Designing a nanobody against an actinomycete S-adenosyl methyltransferase

An arginine on a helix is the most distinctive residue of this site on an S-adenosyl methyltransferase from Actinomycetes. It offers a binder both a positive charge and a long stem to pack against. The structures and binding outcomes described here all come from computation, and none has been measured.

Target sequence: MDRPTWAPAGVDMERPSAARVYDYWLGGSHNFAADRMLAEQALRLVPDMPEITRANRAFLRRAVRYCLDQGIRQFLDLGSGIPTVGNVHEVAQQVAPETRVVYVDSDPVAVAHSRALLEGNDLTGVVHADATRVDDVLGAPQARRLLDPDQPLAVLMVALLHFVPDSADPAGMIARYRAAGAHGSHLVISHGTDVTGPDMGRAAVKELYERSTTPLCLREPADVTALFAGYELVEPGVVYLPQWRPEETDRPEPNPERFGMLAGVGRTP

Starting nanobody, 114 residues: QVQLVETGGGLVQPGGSLRLSCTASGFAVKDHIATWYRQAPGKQRELVAVILASNGKQNYTDSVRGRFTISRDNTKNMVYLQMNSLKPEDTAVYYCNVMVTDSWGQGTQVTVSS

Computed backbone of the complex, before any changes:
């Protein structure tokens, strides 16, 4: 099987990965045939998947802007994925050029592409790591160079924790990342949910992901809210993705539950 | 070779019933999500019904909920769509798809005429 020139040596081209499937829905080209097959099967079940993916990226940008307004100047983007337009460093450094961003992903394609994009930006770093391995992330040379534990930190877990089962202790993981920054630190979550609405394809999409490297672990709103233990939720709390502090120019979403995604931001008291 | 063949379509009066069948070959239907889609003239193909491999849970688009039933027979390697209380707006070509292939079959025509 011919490996594309952009693909890192040794990458598993036969098992779909969440990062490359997500890239496909965004119209990207850094994905393999196995990723595209799963992505197309998901589209047959949930045709809105590209819109949902774009809305997730839009939430990320809104949350980053909010954190900057609160004085945050360092970001840890866990499960950052394959770069697209409007990346965290682009949004943040346009407003506050001194802002530091550490990107973390376990997918080798995401890491390789991120490193190529970020060459020459000394205020960014890319860590190839499993986000659940907190010591590996925080102990990496890039994180040690860029993140100051005496300053507030925004930890971004956008479309990440639905790949972290309860057996991997996501609450404990979050608590350890919370300890990495000073008072005024923030936690940003977006999370897949299967509660409410007539989403006939959601359970089927979850079943499709059993064949991927990252099975889905969907959570109900109360369980996502509980992940913010140790944080004070920013208004409006945990809501559907388009409902979290939309911009004034955004049209109101008449059926926000169709996105099947929850969003929230918390800050340390 | 993976193949799906839809049968059981036809002409039926409003309020009538039909049972569509989907014969699968080259794979076992029990291991895969099975679906029925339909495509009315001039419209995009839409998902109508789904049945999960893992637990057999079913779901339906709102316009058919309570009238249509998806099922499968693992011993015959078949997927079914029982369609009751048919309406003119149900007129379409119906396709089954078992989430193992990216190909569509020829489908089966259902016509509900007044």
């Amino acid at each position: 099987m011919d490996r594309p020139t952009w693909a890192p040596a040794g990458v598993d081209m036969e098992r779909p990965s969440a990062a490359r499937v997500y890239d496909y829905w965004l119209g990207g080209s850094h994905n393999f045939a196995a990723d595209r097959m799963l992505a197309e099967q998901a589209l047959r079940l949930v045709p809105d998947m590209p819109e949902i993916t774009r809305a997730n990226r839009a939430f990320l940008r809104r949350a980053v802007r909010y954190c900057l307004d609160q004085g945050i100047r360092q970001f840890l983007d866990l499960g950052s994925g394959i770069p697209t337009v409007g990346n965290v460093h682009e949004v943040a450094q346009q407003v506050a050029p001194e802002t530091r961003v550490v990107y973390v992903d376990s997918d080798p394609v995401a890491v390789a592409h991120s490193r190529a994009l970020l060459e020459g930006n000394d205020l960014t770093g890319v860590v190839h790591a499993d986000a659940t391995r907190v010591d590996d992330v925080l102990g990496a040379p890039q994180a040690r160079r860029l993140l100051d534990p005496d300053q507030p930190l925004a930890v971004l877990m956008v479309a990440l924790l639905h790949f972290v089962p309860d057996s991997a202790d996501p609450a404990g993981m979050i608590a350890r990342y919370r300890a990495a920054g000073a008072h005024g630190s923030h936690l940003v979550i977006s999370h897949g949910t299967d509660v409410t609405g007539p989403d006939m394809g959601r359970a089927a999409v979850k079943e499709l992901y059993e064949r991927s490297t990252t099975p889905l672990c969907l959570r109900e709103p109360a369980d996502v809210t509980a992940l913010f233990a140790g944080y004070e939720l920013v208004e409006p709390g945990v809501v559907y993705l388009p409902q979290w502090r939309p911009e004034e120019t955004d049209r109101p979403e008449p059926n926000p539950e169709r996105f099947g995604m929850l969003a929230g931001v918390g800050r340390t008291p | 070779q993976v193949q799906l063949v839809e049968t059981g379509g036809g002409l039926v009066q409003p309020g009538g019933s039909l049972r569509l069948s989907c014969t699968a070959s080259g794979f076992a239907v029990k291991d895969h999500i099975a679906t029925w889609y339909r495509q009315a003239p001039g419209k995009q193909r839409e998902l109508v019904a789904v049945i999960l491999a893992s637990n057999g849970k079913q779901n339906y688009t709102d316009s058919v909920r309570g009238r249509f039933t998806i099922s499968r027979d693992n011993t015959k390697n078949m997927v079914y769509l029982q369609m009751n209380s048919l309406k003119p707006e149900d007129t379409a070509v119906y396709y089954c798809n078992v989430m193992v292939t990216d190909s569509w079959g020829q489908g089966t025509q259902v016509t509900v005429s007044s």

Numbering runs sequentially along each chain and follows no antibody scheme. The arginine is the target's R44, which shares a helical stretch with M37, E40, Q41 and L45. A second helical stretch carries A203, A204, E207, L208, E210 and R211, and the loop before it holds M200. The nanobody's CDR3 and its framework residues Y37 and W104 meet R44, while CDR1 and CDR2 face the second stretch. Every mutation is in the nanobody and is made on the template, the best design so far.

1. The first variant combines L52Y and N59F in CDR2 with V100N in CDR3, and is predicted to destabilize the complex greatly. In the template, L52 rests on the target's A203 and A204, N59 lies against M200, and V100 only grazes Q41. The variant has no reliable pose, so its contacts are unknown. Aromatic rings may be too bulky here, but no one mutation can be blamed.

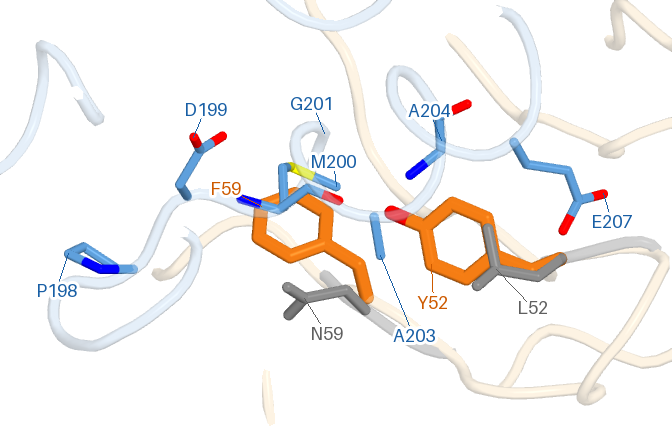
L52Y and N59F laid onto the template's pose near the target's M200, A203 and A204, with old side chains gray, new ones orange and target residues blue. Throughout, dashed lines are the polar contacts of just the one model drawn; the text counts only contacts that most of the models share.

2. With L52R and T101V, the prediction is a much less stable complex, and no dependable pose emerges. Arginine would bring a charge to the nonpolar alanine patch that L52 covers, a plausible cost. T101 in CDR3 bonds to the target's R44 through its backbone, which valine could in principle still do.

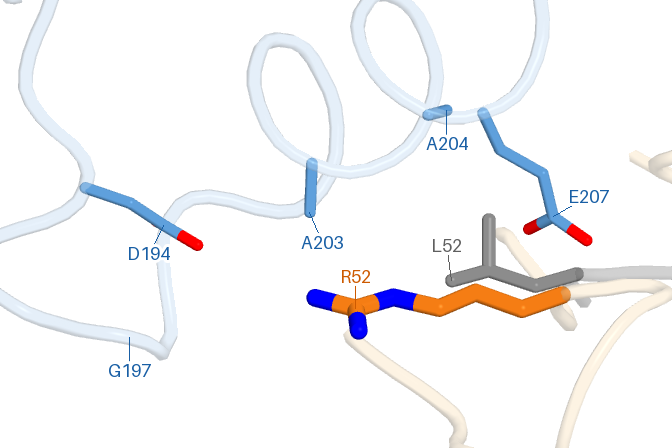
L52R beside the target's A203, A204 and E207.

3. N97Y and T101I, both in CDR3, leave predicted stability about the same. Y97 packs against the target's R44, which the asparagine hardly reached. However, I101 makes no lasting contact, and the nanobody's M99 no longer packs on R44. Gains and losses may cancel, and the template is kept.

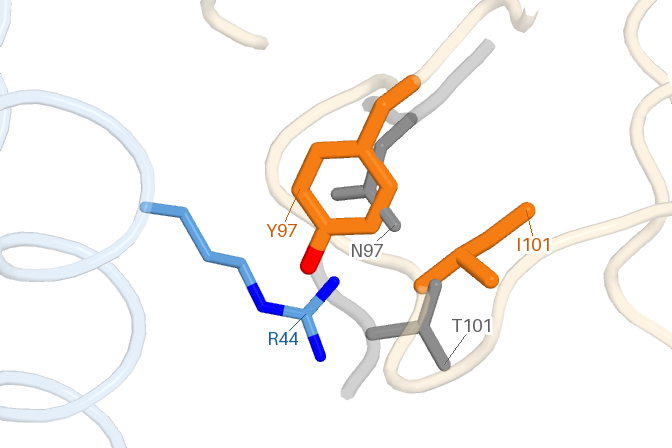
N97Y and T101I around the target's R44.

4. Pairing L52G with D102E is predicted to destabilize the complex severely, leaving its pose uncertain. Glycine removes the side chain that covers the target's A203 and A204. Glutamate keeps the charge of D102, a CDR3 residue whose backbone bonds to R44. Lost packing at 52 seems the likelier cause, though the two are not separated.

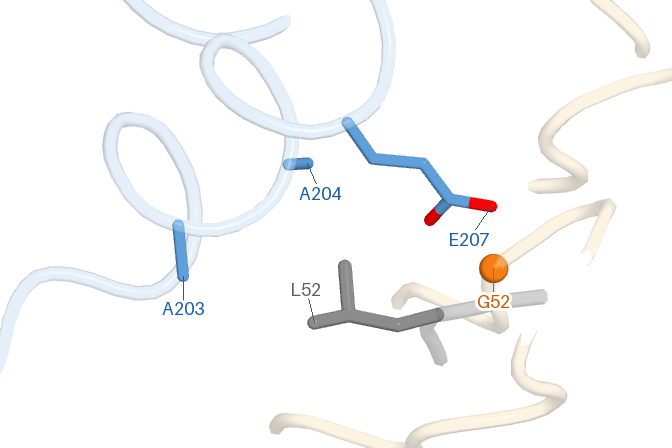
L52G opposite the target's A203, A204 and E207.

5. N97D and T101D are together predicted to stabilize the complex. D97 packs against the target's R44 and forms a salt bridge with it, while D101 keeps the backbone hydrogen bond that threonine made. The nanobody's L52 also gains packing on E207, and the M99 backbone bonds to R211. Negative charge near an arginine is a reasonable explanation, although neither aspartate can claim the gain alone. This variant becomes the template.

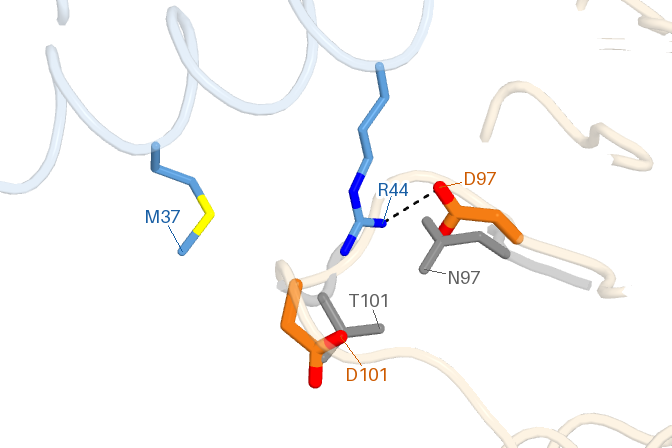
N97D and T101D near the target's M37 and R44.

6. A large predicted destabilization follows from D97N with M99E, for which no trustworthy pose is found. D97N removes the charge paired with the target's R44. M99 packs among Q41, R44 and L45, and a glutamate there would probably have to shed water in a partly nonpolar setting.

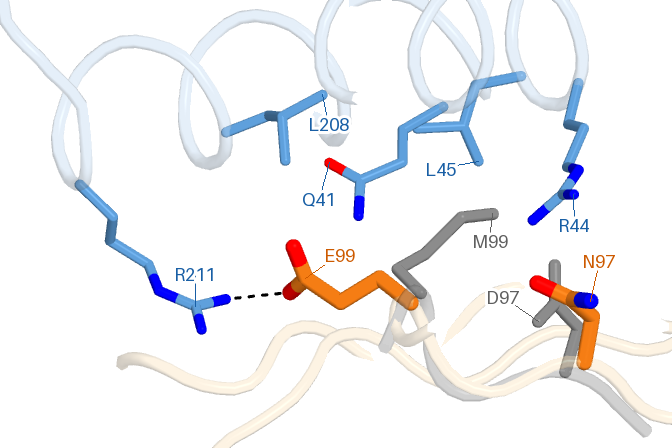
M99E and D97N among the target's Q41, R44, L45, L208 and R211.

7. The combination of I33Q, S54R and D97Y is predicted to destabilize the complex sharply. In the template, I33 of CDR1 packs on the target's A204, E207 and L208, S54 of CDR2 hydrogen-bonds to E207, and D97 pairs with R44. The variant cannot be placed with confidence. Since Y97 is tolerated in variant 3, suspicion falls more on the polar glutamine or the long arginine.

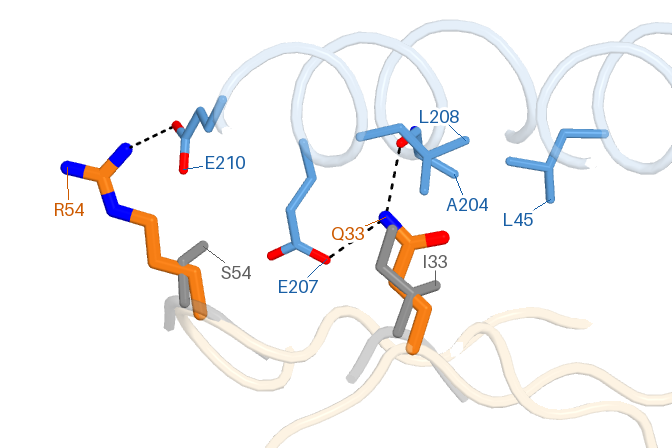
I33Q and S54R facing the target's A204, E207, L208 and E210.

8. Q58A with D97N is predicted to have little effect on stability, and the template stands. Position 58 in CDR2 has no persistent target contact before or after. N97 replaces the salt bridge to the target's R44 with a hydrogen bond, so the charge appears dispensable here. This points to M99E as the main problem in variant 6, and suggests that D101 contributes in variant 5.

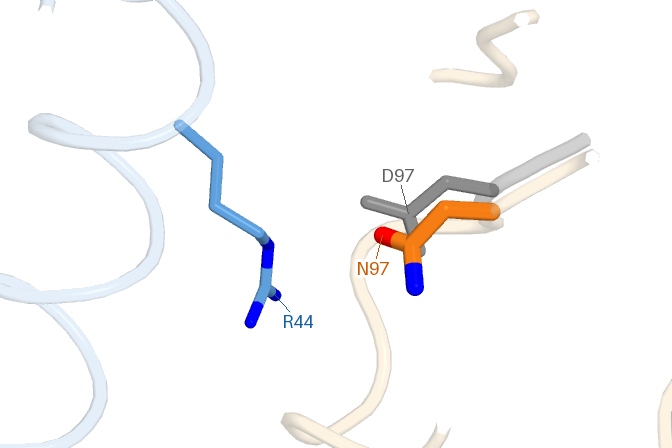
D97N next to the target's R44.

9. For T35M with S54Y, the model predicts strong destabilization and settles on no clear pose. T35 in CDR1 only brushes the target's L45, whereas S54 bonds to E207 through both backbone and side chain. Either larger residue might crowd the interface, but there are no new contacts to confirm this.

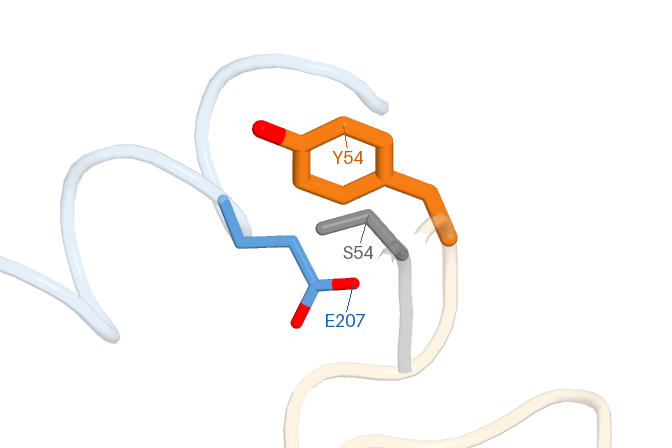
S54Y beside the target's E207.

10. A53S, S54K and D102L are jointly predicted to stabilize the complex greatly. S53 in CDR2 adds a side-chain hydrogen bond to the target's E207. K54 trades the serine's hydrogen bonds for packing on E207 and a salt bridge with E210, so length or positive charge at 54 is unlikely to explain variant 7 by itself. L102 keeps the backbone bond to R44 and now packs on M37, E40 and R44, plausibly because leucine covers their nonpolar parts without placing an acid near E40. The nanobody's D101 shifts from R44 to M37, and L52 loses its E207 contact. All three mutations enter the template.

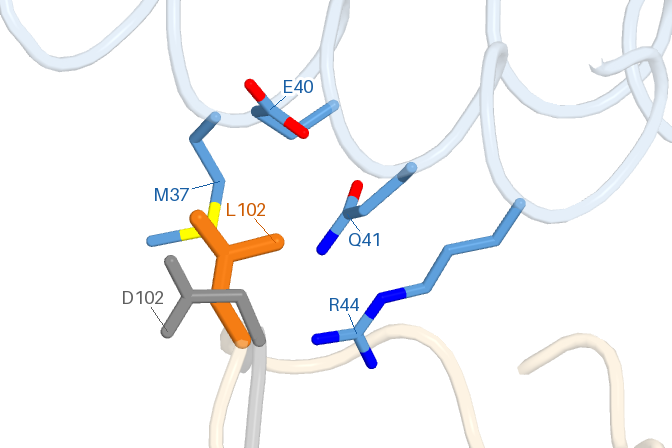
D102L among the target's M37, E40, Q41 and R44.

11. Two CDR1 mutations, A28T and H32W, give a complex that is predicted to be more stable. Neither original residue holds a contact with the target. T28 does not either, and W32 only skims R211. The neighboring D31, however, gains a salt bridge and a backbone hydrogen bond with R211. L52 regains its packing on E207, while S53 loses its side-chain bond. The benefit may be indirect, through a repositioned loop, and both mutations are carried forward.

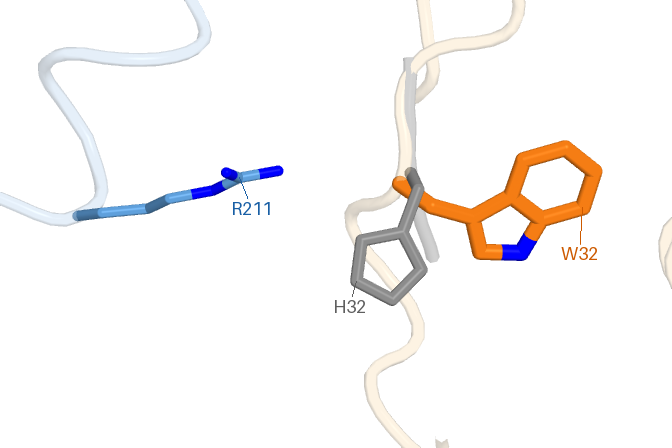
H32W near the target's R211.

12. S53A, L102F and S103R together are predicted to destabilize the complex substantially. A53 retains the backbone bond to the target's E207, and position 103 scarcely touches R44 in either form. F102 still packs on M37 and E40 but no longer on R44. Although the nanobody's W32 and D97 gain packing, D31 loses its bonds to R211 and L47 leaves L45. The rigid ring may fit less well than leucine, or R103 may repel R44.

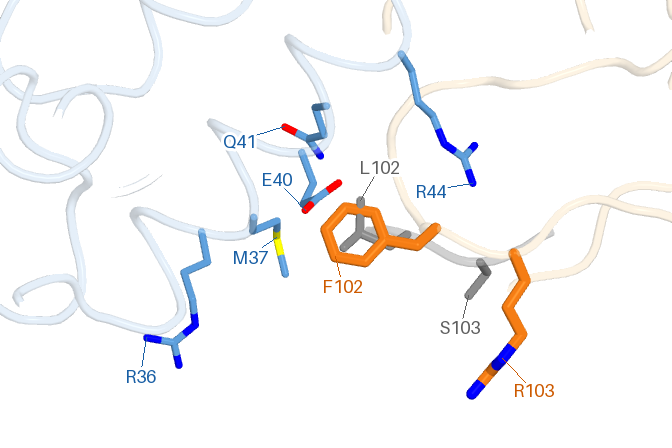
L102F and S103R near the target's R36, M37, E40 and R44.

13. Predicted stability falls steeply with M99P, D101T and L102D. P99 keeps a backbone bond and packing with the target's Q41, but exchanges L45 for L208 and loses the bond to R211. T101 gives up M37, and D102 retains only its backbone bond to R44. The D31 salt bridge and the nanobody's V100 backbone bond to Q41 also disappear. Reduced nonpolar packing and a loop constrained by proline could both contribute.

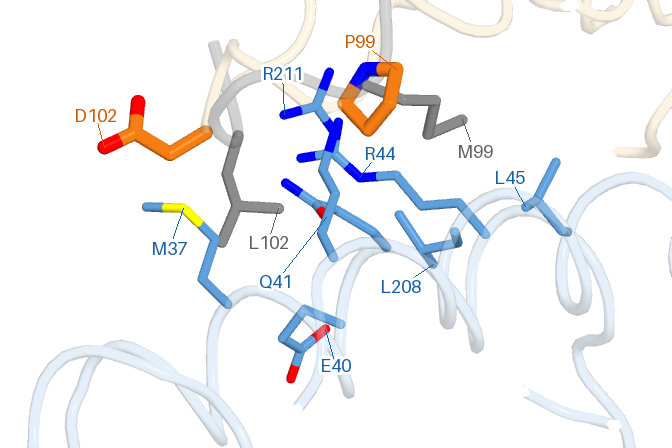
M99P and L102D along the target's M37, Q41, R44, L45 and L208.

14. L52Y with D97S is predicted to destabilize the complex by a wide margin. Y52 still covers the target's A203 and A204 and hydrogen-bonds to the M200 backbone, but loses E207. S97 hardly reaches R44. Despite some new contacts elsewhere, the nanobody's D31, M99 and V100 lose polar links to R211 or Q41. The tyrosine may displace the binder, or serine may be too short to engage R44 as aspartate, asparagine and tyrosine can.

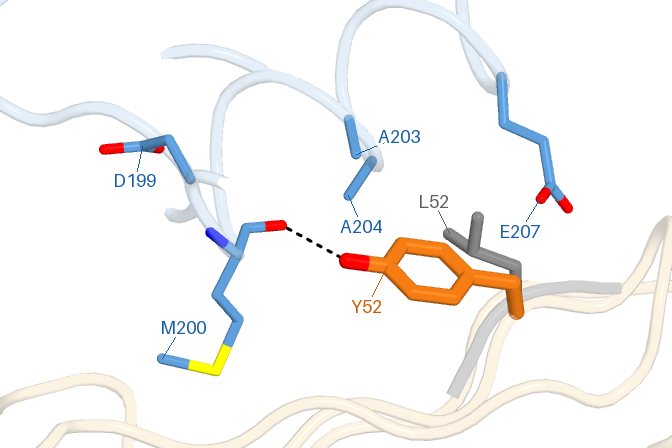
L52Y against the target's M200, A203, A204 and E207.

15. V50H and L102S bring a large predicted destabilization. H50 in CDR2 packs on the target's M200, which valine only grazed. S102 preserves the backbone bond to R44 but loses all of leucine's packing, and the nanobody's D31 and V100 lose their bonds to R211 and Q41. The result fits a preference for leucine at 102, though the histidine may share the blame.

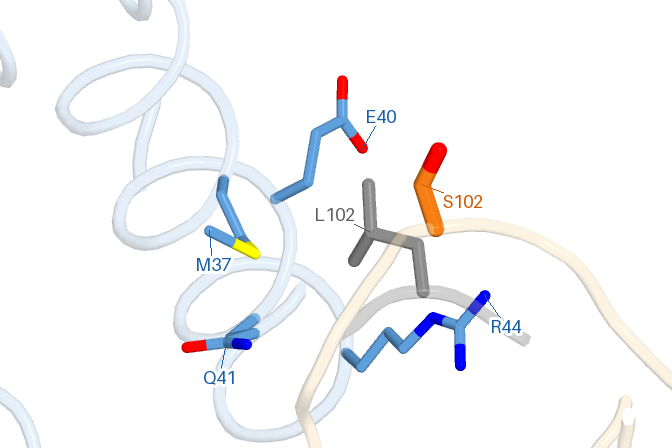
L102S facing the target's M37, E40, Q41 and R44.

The best design is variant 11, which carries A28T, H32W, A53S, S54K, N97D, T101D and D102L. It is predicted to form a far more stable complex than the starting nanobody, and its interface is modelled with confidence.

Final sequence: QVQLVETGGGLVQPGGSLRLSCTASGFTVKDWIATWYRQAPGKQRELVAVILSKNGKQNYTDSVRGRFTISRDNTKNMVYLQMNSLKPEDTAVYYCDVMVDLSWGQGTQVTVSS

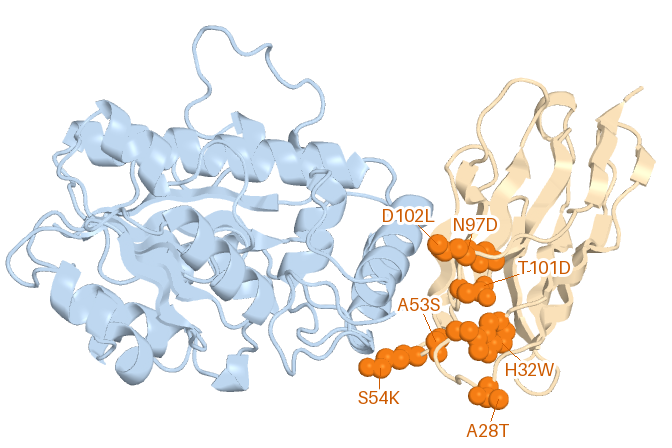
The final complex, with the target pale blue, the nanobody pale orange and the side chains that differ from the start as orange spheres.

The predictions favor a binder that surrounds the target's R44 with Y37, W104 and a partner at 97, preferably aspartate, though asparagine can serve. Beside these, they favor flexible nonpolar side chains: leucine at 102 over the target's M37, E40 and R44, and methionine at 99 against Q41 and L45. Aspartate is retained at 101, next to M37.

On the other helical stretch, the favored arrangement puts the nanobody's L52 on A203 and A204, I33 on E207 and L208, and D31 opposite R211. The backbones of S53 and K54 bond to E207, while the K54 salt bridge to E210 is less certain, being absent from the final model. The nanobody's L47, N59 and T61 cover M200.

Because the mutations come in groups, these preferences are inferences. The predictions argue against replacing L52 with an aromatic, charged or tiny residue, against glutamate or proline at 99, and against an acidic, small polar or aromatic residue at 102. They also caution against changes that pull D31 away from the target's R211, even when new contacts form elsewhere.